# Remodelling a minibinder's interface with a HipA-domain protein

The starting design was a helical minibinder of 84 residues, set against a bacterial HipA N-terminal subdomain 1 domain-containing protein.

Target sequence: MMRGSLLESLRRLMGRQMSRSHKSARFRLEYAPPAGGGSSVTVGHLSFDGTQWSFRYDPEYRRRSDLRPIEGFPDLDKVYRATTLFPFFAVRIPHEDRPDVRRRLERDHVEEPDATDLLRMYGRHAAASPAYELVEN

Starting binder: NSFSESKITKDEIADLLLKLFFLIMFIKEQTGGDEEEFLKKIKKQFRKLLEAMGIKFEDVLAYFGETEEEFYEVLLEFFKELDQ

Predicted starting complex, target first:
Amino acid sequence: MMRGSLLESLRRLMGRQMSRSHKSARFRLEYAPPAGGGSSVTVGHLSFDGTQWSFRYDPEYRRRSDLRPIEGFPDLDKVYRATTLFPFFAVRIPHEDRPDVRRRLERDHVEEPDATDLLRMYGRHAAASPAYELVEN
Amino acid sequence: NSFSESKITKDEIADLLLKLFFLIMFIKEQTGGDEEEFLKKIKKQFRKLLEAMGIKFEDVLAYFGETEEEFYEVLLEFFKELDQ
């Protein structure tokens, strides 16, 4: 068969998720204005504690009336929590079975990567949100 | 500027499926098992995901050999399995 079934592919991803060790990590989301537009601004903080992802806006970002909420996080005062990576950030990581990703994982000796590993390796830039960089703390 | 193919590649499908998986899991947590709310949210959010990736839904459907209705029925089946 030239392709796997959709359902089997989703089940495989679930089985992989359930079998992996989940590491803790902390990231800072930065907004970089268009070239020559000024210094970067810390938008917020993304963390994973081994069980839950959390996102919250940086205190200084919340104070600035000229700055708008990013998509998916409309409330500047809320701490967002989820057991799975928020869609805004999930678009930043590739499937680990891609040949180029496999080669990098092998080179860097990353066995059985989790979402924190993939965000660390690939998550800094995204085409869908080019002004935002995600930097590990 | 190379001309993009009209057909989706295996690697593009793999990336899309990973992101779809995370999206389903996220929506499951938000809706708590409500199938009607899941279908409403997934139809809206998956379309946004396709746009963000520059992927045509028709190419995804052709890759899996599914109609749009069948595609969402499979997503719903997977969603229901998450409670088991």
């Amino acid at each position: 068969m030239m392709r796997g079934s959709l359902l089997e592919s989703l089940r495989r991803l679930m089985g992989r998720q359930m079998s992996r060790s989940h590491k803790s990590a902390r990231f800072r989301l930065e907004y970089a204005p268009p070239a020559g537009g000024g210094s970067s601004v810390t938008v917020g903080h993304l963390s994973f504690d081994g069980t839950q992802w959390s996102f919250r806006y940086d205190p200084e970002y919340r104070r600035r009336s000229d700055l708008r909420p990013i998509e998916g996080f409309p409330d500047l005062d809320k701490v967002y929590r989820a057991t799975t990576l928020f869609p805004f950030f999930a678009v930043r990581i590739p499937h680990e079975d891609r040949p180029d990703v496999r080669r990098r994982l092998e080179r860097d000796h990353v066995e059985e990567p989790d979402a924190t590993d993939l965000l660390r390796m690939y998550g800094r830039h995204a085409a869908a949100s080019p002004a935002y960089e995600l930097v590990e703390n | 500027n190379s001309f993009s193919e009209s057909k989706i590649t295996k690697d593009e499908i793999a990336d899309l499926l990973l992101k779809l998986f995370f999206l389903i899991m996220f929506i499951k947590e938000q809706t708590g098992g409500d199938e009607e709310e899941f279908l409403k949210k997934i139809k809206k959010q998956f379309r946004k995901l396709l746009e963000a990736m520059g992927i045509k839904f028709e190419d995804v459907l052709a890759y899996f050999g599914e109609t749009e209705e069948e595609f969402y029925e499979v997503l719903l089946e997977f969603f229901k399995e998450l409670d088991q």

Binder helix 1 laid F21, F22, M25 and F26 across a largely nonpolar surface that included target M14, P87 and I93. On either side, binder D15 formed a salt bridge with target R98, and binder E29 hydrogen-bonded to target T83. Helix 4 covered the target's L6, L7 and L10. All structures and binding changes described here were computational predictions, not observations.

## 1. F21I and L75F

Relative to the starting design, the F21I/L75F mutant was predicted to bind worse and was dropped. In helix 1, the smaller I21 reached target L10 but lost Q17, while F75 in helix 4 only grazed target L6. Losing the broad ring at 21 may have mattered, although neither mutation was tested alone.

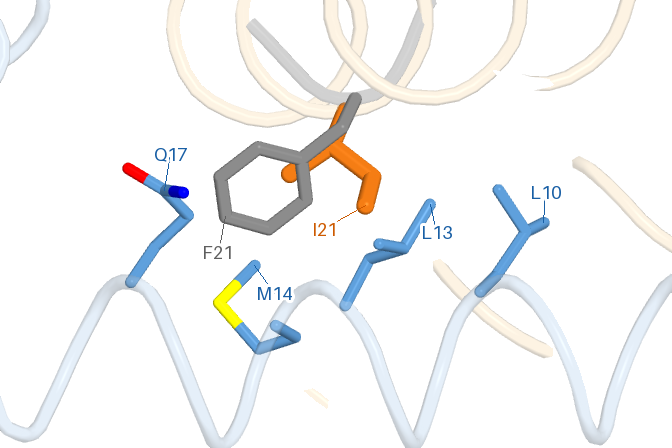
Binder F21I, with the old side chain in gray, the new in orange, and target L10, L13, M14 and Q17 in blue. The close-ups each come from a single predicted structure, whose polar contacts are dashed; some don't hold up in repeat predictions, and the text doesn't count them.

## 2. D15N and F78Y

The prediction for D15N with F78Y was a large setback. Neutral N15 lost the salt bridge to target R98 and the hydrogen bond to the target's H95 backbone. In helix 4, Y78 bonded to the backbone of target L10 but left M14. Either loss could have contributed, and the parent sequence stayed unchanged.

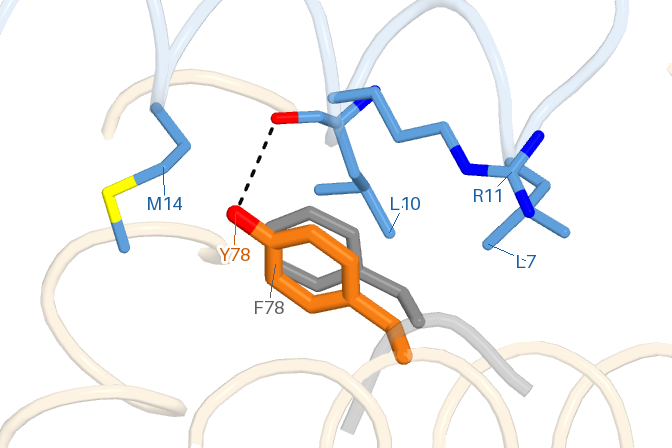
Binder F78Y beside target L7, L10, R11 and M14.

## 3. A14L

With A14L, the binder's modelled hold on the target tightened. Alanine in helix 1 had touched only target H95, whereas leucine also reached D97 and R98. The longer side chain probably buried more of this loop, since even charged residues offer nonpolar carbon for packing. This mutant became the parent sequence.

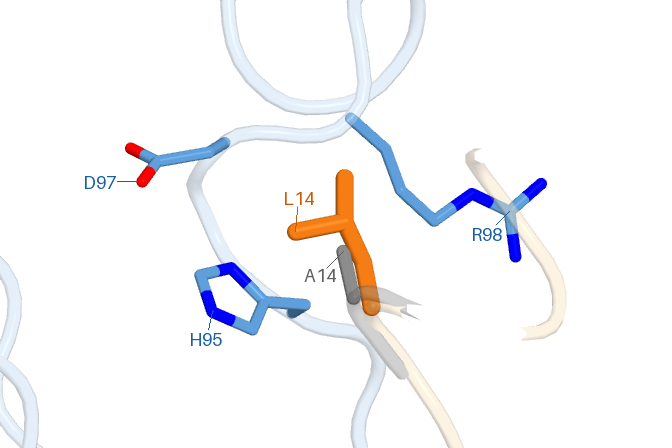
Binder A14L beside target H95, D97 and R98.

## 4. D15F and F22W

Relative to the parent sequence, D15F with F22W was expected to bind far worse. Phenylalanine could not supply D15's polar bonds to target H95 and R98, and tryptophan may have crowded F22's site by target A90 and I93. No reliable binding arrangement emerged, so both explanations remained inferences.

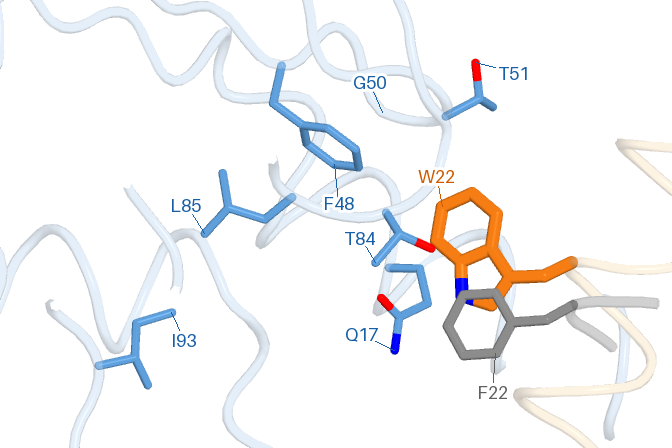
Binder F22W with target residues including T84, L85 and I93.

## 5. D15F and F71Y

Pairing D15F with F71Y gave a large computed setback, and the mutant could not be placed with confidence. It again lacked the carboxylate facing target R98, and it added a hydroxyl where helix 4 had met target L6. The shared D15F mutation was the likelier cause.

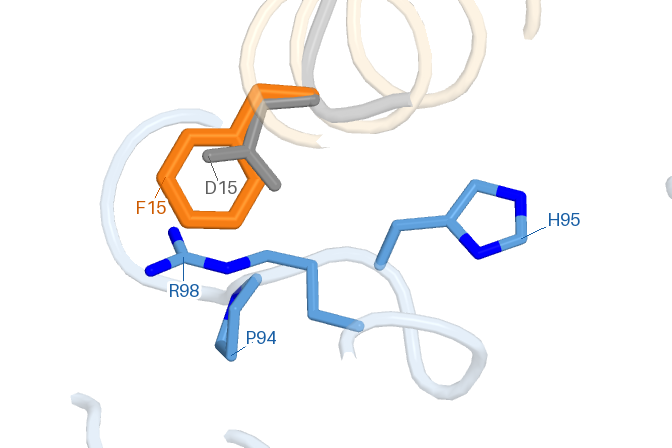
Binder D15F, overlaid on the parent's pose, near target P94, H95 and R98.

## 6. K19F and V74D

With K19F and V74D, the predicted hold tightened. In helix 1, K19 had rested on target V91, and F19 covered P87 and A90 as well. In helix 4, D74 kept valine's contacts with target L6 and L7 and added a salt bridge to R3. A ring on a nonpolar patch and an acid beside arginine were both plausible gains, and both passed into the parent sequence.

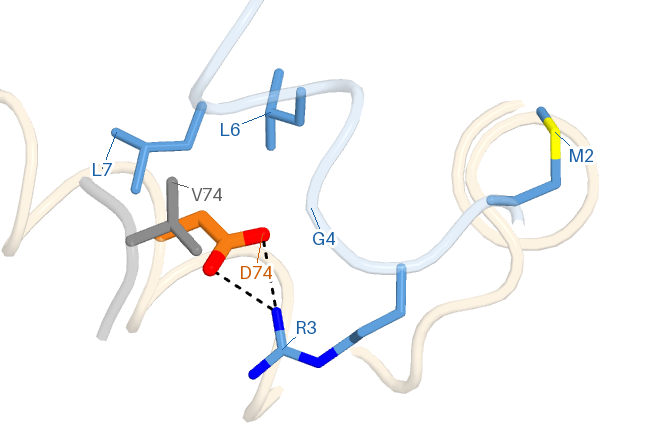
Binder V74D near target R3, L6 and L7.

## 7. F71I

Compared with this parent, F71I was predicted to bind worse. Both side chains met target L6, but elsewhere binder E66 traded its salt bridge to target R3 for contacts with S5 and L6, and binder M25 left target M14. The smaller, branched residue may have shifted how helix 4 sat.

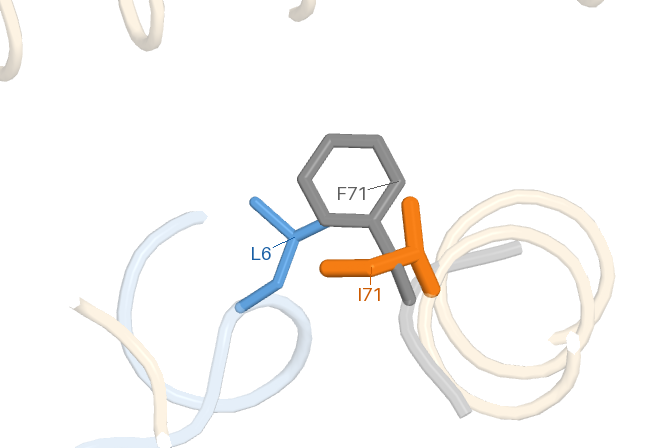
Binder F71I against target L6.

## 8. Y63R

Y63R amounted to a neutral change in the model and was not kept. Tyrosine in helix 3 had only brushed target M2, and arginine only brushed target M1, suggesting little to lose at this edge.

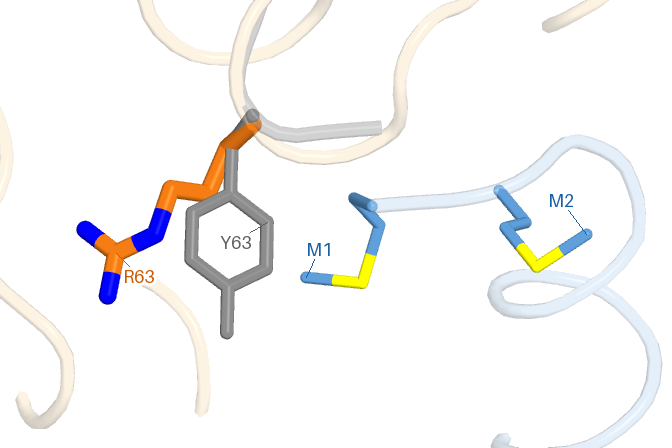
Binder Y63R near target M1 and M2.

## 9. F19Y and E29Y

With F19Y and E29Y, the computed hold loosened sharply, leaving no dependable pose. Binder E29 had hydrogen-bonded to the backbones and side chains of target T83 and T84, a network tyrosine was unlikely to reproduce. Binder Y19 also brought a hydroxyl to a nonpolar patch, so the cause stayed unresolved.

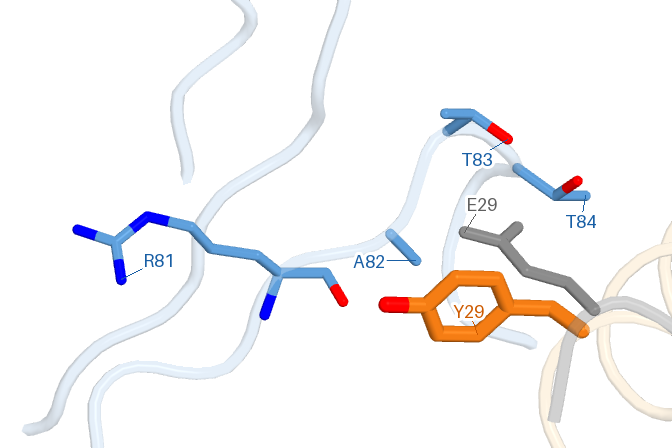
Binder E29Y, overlaid on the parent's pose, near target A82, T83 and T84.

## 10. D74E

Relative to the parent sequence, D74E was expected to bind about the same. The longer acid still lay against target L6 and L7 but exchanged the R3 salt bridge for hydrogen bonds to the target backbone at G4 and L7. These changes may have balanced, and D74 was retained.

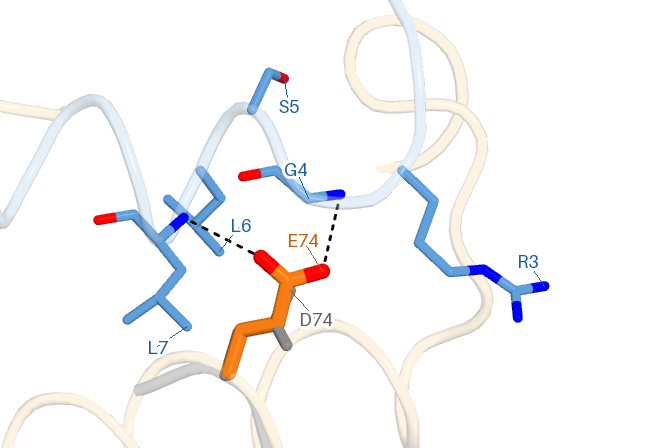
Binder D74E beside target R3, G4, L6 and L7.

## 11. F22Y and F71L

The predicted result of F22Y with F71L was neutral, and neither was adopted. Binder Y22 kept target A90 and exchanged I93 for L85, while binder L71 still met target L6. A ring therefore seemed dispensable at 71, and isoleucine's earlier cost perhaps reflected its branching close to the backbone.

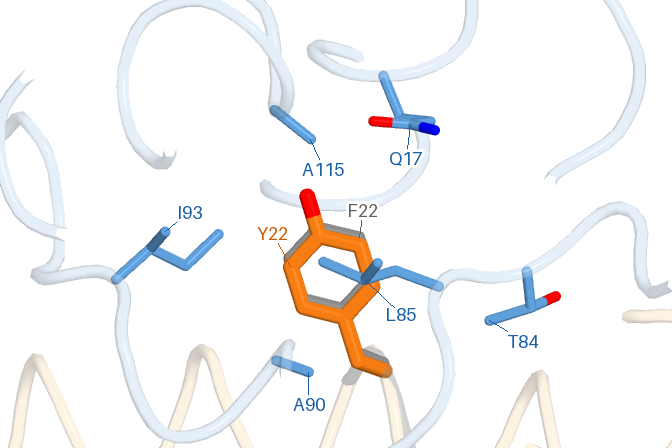
Binder F22Y among target L85, A90 and I93.

## 12. Q45L and E66V

With Q45L and E66V, the modelled hold was essentially unchanged, and the parent stood. In helix 2, L45 lost glutamine's marginal contact with target E71. In a binder loop, V66 gave up the salt bridge to target R3, but binder E73 formed one instead, possibly compensating.

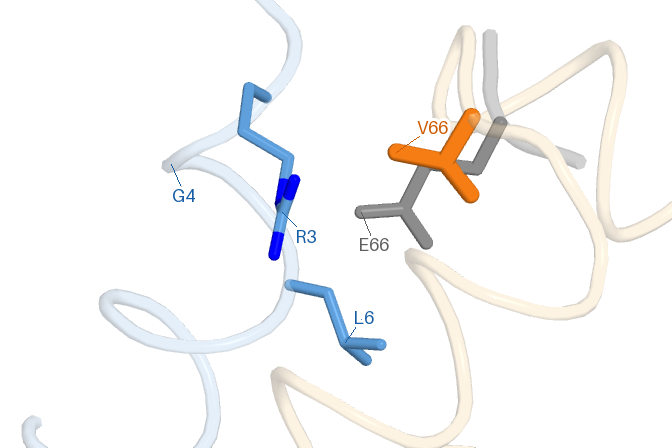
Binder E66V near target R3, G4 and L6.

## 13. F64Y

F64Y was predicted to bind much like the parent sequence and was set aside. Either ring in helix 3 rested on target L6. New contacts from binder L17 and L18 to target L13 brought no evident benefit.

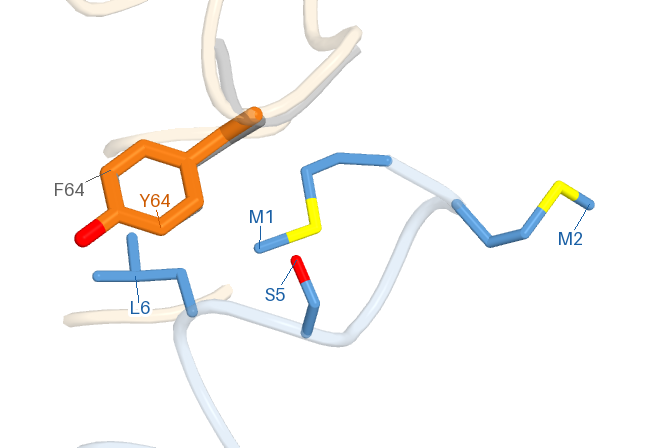
Binder F64Y near target M1, M2, S5 and L6.

## 14. D15I and F64W

D15I with F64W was a large predicted setback, with no trustworthy pose. Isoleucine could not replace D15's bonds to target H95 and R98, while tryptophan enlarged the ring that had faced target L6. Earlier mutants made position 15 the stronger suspect.

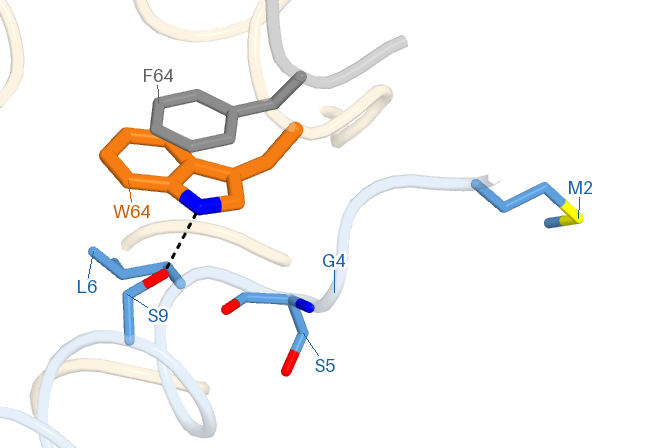
Binder F64W with target M2, S5, L6 and S9.

## 15. F26W and L75V

With F26W and L75V, the computed hold stayed about the same, and neither was kept. In helix 1, W26 retained target T84 and P87 but lost A82 and F86, while the shorter V75 scarcely reached target L6. Binder I24 regained target L10, perhaps offsetting these losses.

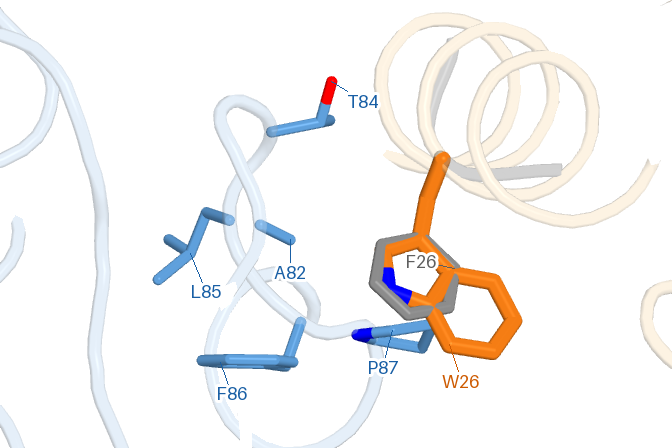
Binder F26W beside target A82, T84, F86 and P87.

## 16. F64W

Against the parent sequence, F64W alone was expected to bind about equally and was not adopted. The larger ring kept target L6 and added S5. This tolerance pointed to D15I as the damaging mutation in mutant 14.

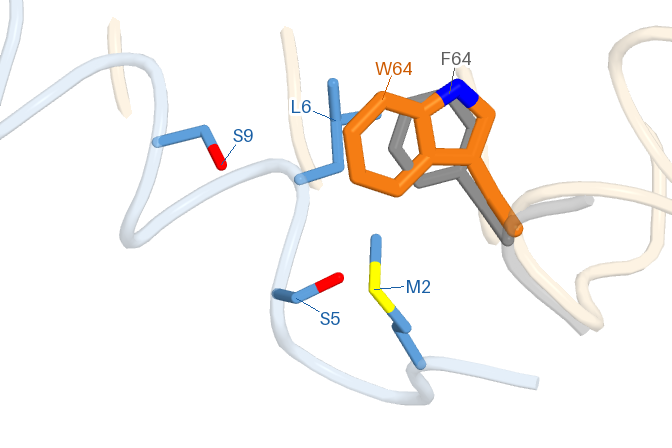
Binder F64W beside target S5, L6 and S9.

## 17. Y63I

The prediction for Y63I was a neutral change, so Y63 remained. Where tyrosine had grazed target M2, isoleucine lay against target M1 and formed a hydrogen bond to it, backbone to backbone. Chain ends are often mobile, which may have limited the value of this contact.

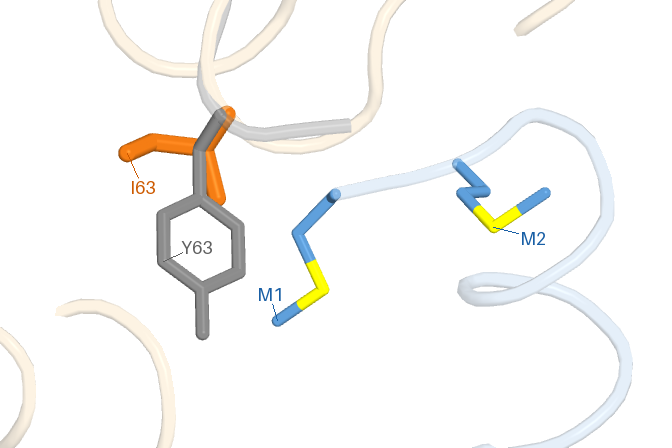
Binder Y63I near target M1 and M2.

## 18. L14R and F64W

With L14R and F64W, the predicted hold was little changed, and the parent was retained. Binder R14 kept target H95 and R98 but lost D97, and binder W64 again met target S5 and L6. Arginine's long hydrocarbon stem may have stood in for leucine.

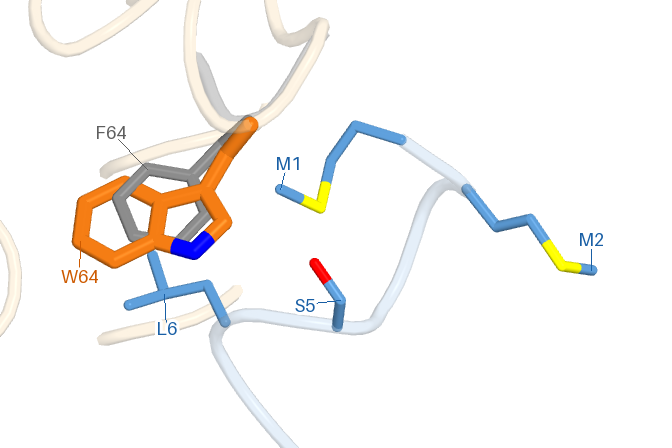
Binder F64W near target M1, M2, S5 and L6.

## The final design and the target's preferences

The best design was mutant 6, which carried A14L, K19F and V74D and was predicted to bind far better than the starting design.

Final binder: NSFSESKITKDEILDLLLFLFFLIMFIKEQTGGDEEEFLKKIKKQFRKLLEAMGIKFEDVLAYFGETEEEFYEDLLEFFKELDQ

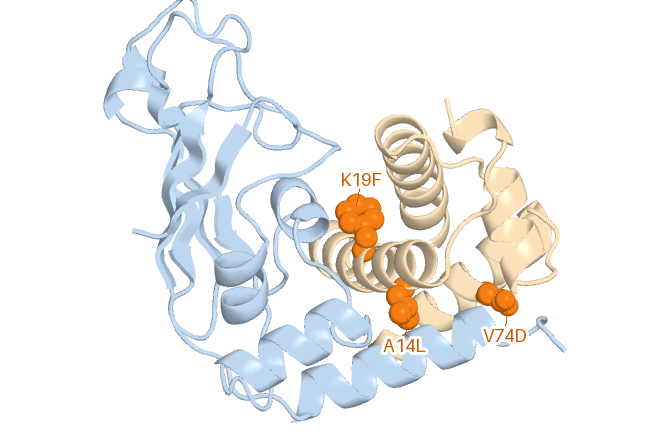
The final complex, with the target pale blue, the binder pale orange and the side chains changed from the start as orange spheres.

The predictions favored a largely nonpolar helix 1 face flanked by acids. Binder position 14 suited a side chain long enough to reach target R98, and phenylalanine at 19 suited the target's P87, A90 and V91 patch. An acid at binder 74 suited the target's N-terminal loop, although the gains at 19 and 74 were never separated. Aromatic residues at binder 21, 22, 26 and 78 supplied much of the packing, with phenylalanine or leucine acceptable at 71. The changes tried at 45, 63, 64 and 66 offered little.

Above all, the predictions favored keeping binder D15 opposite target H95 and R98: every mutant lacking it fared far worse, though each carried a second mutation. They also argued against isoleucine at 71 and, less certainly because the mutations were paired, against shrinking F21 or giving up the hydrogen bonds from E29 to target T83 and T84.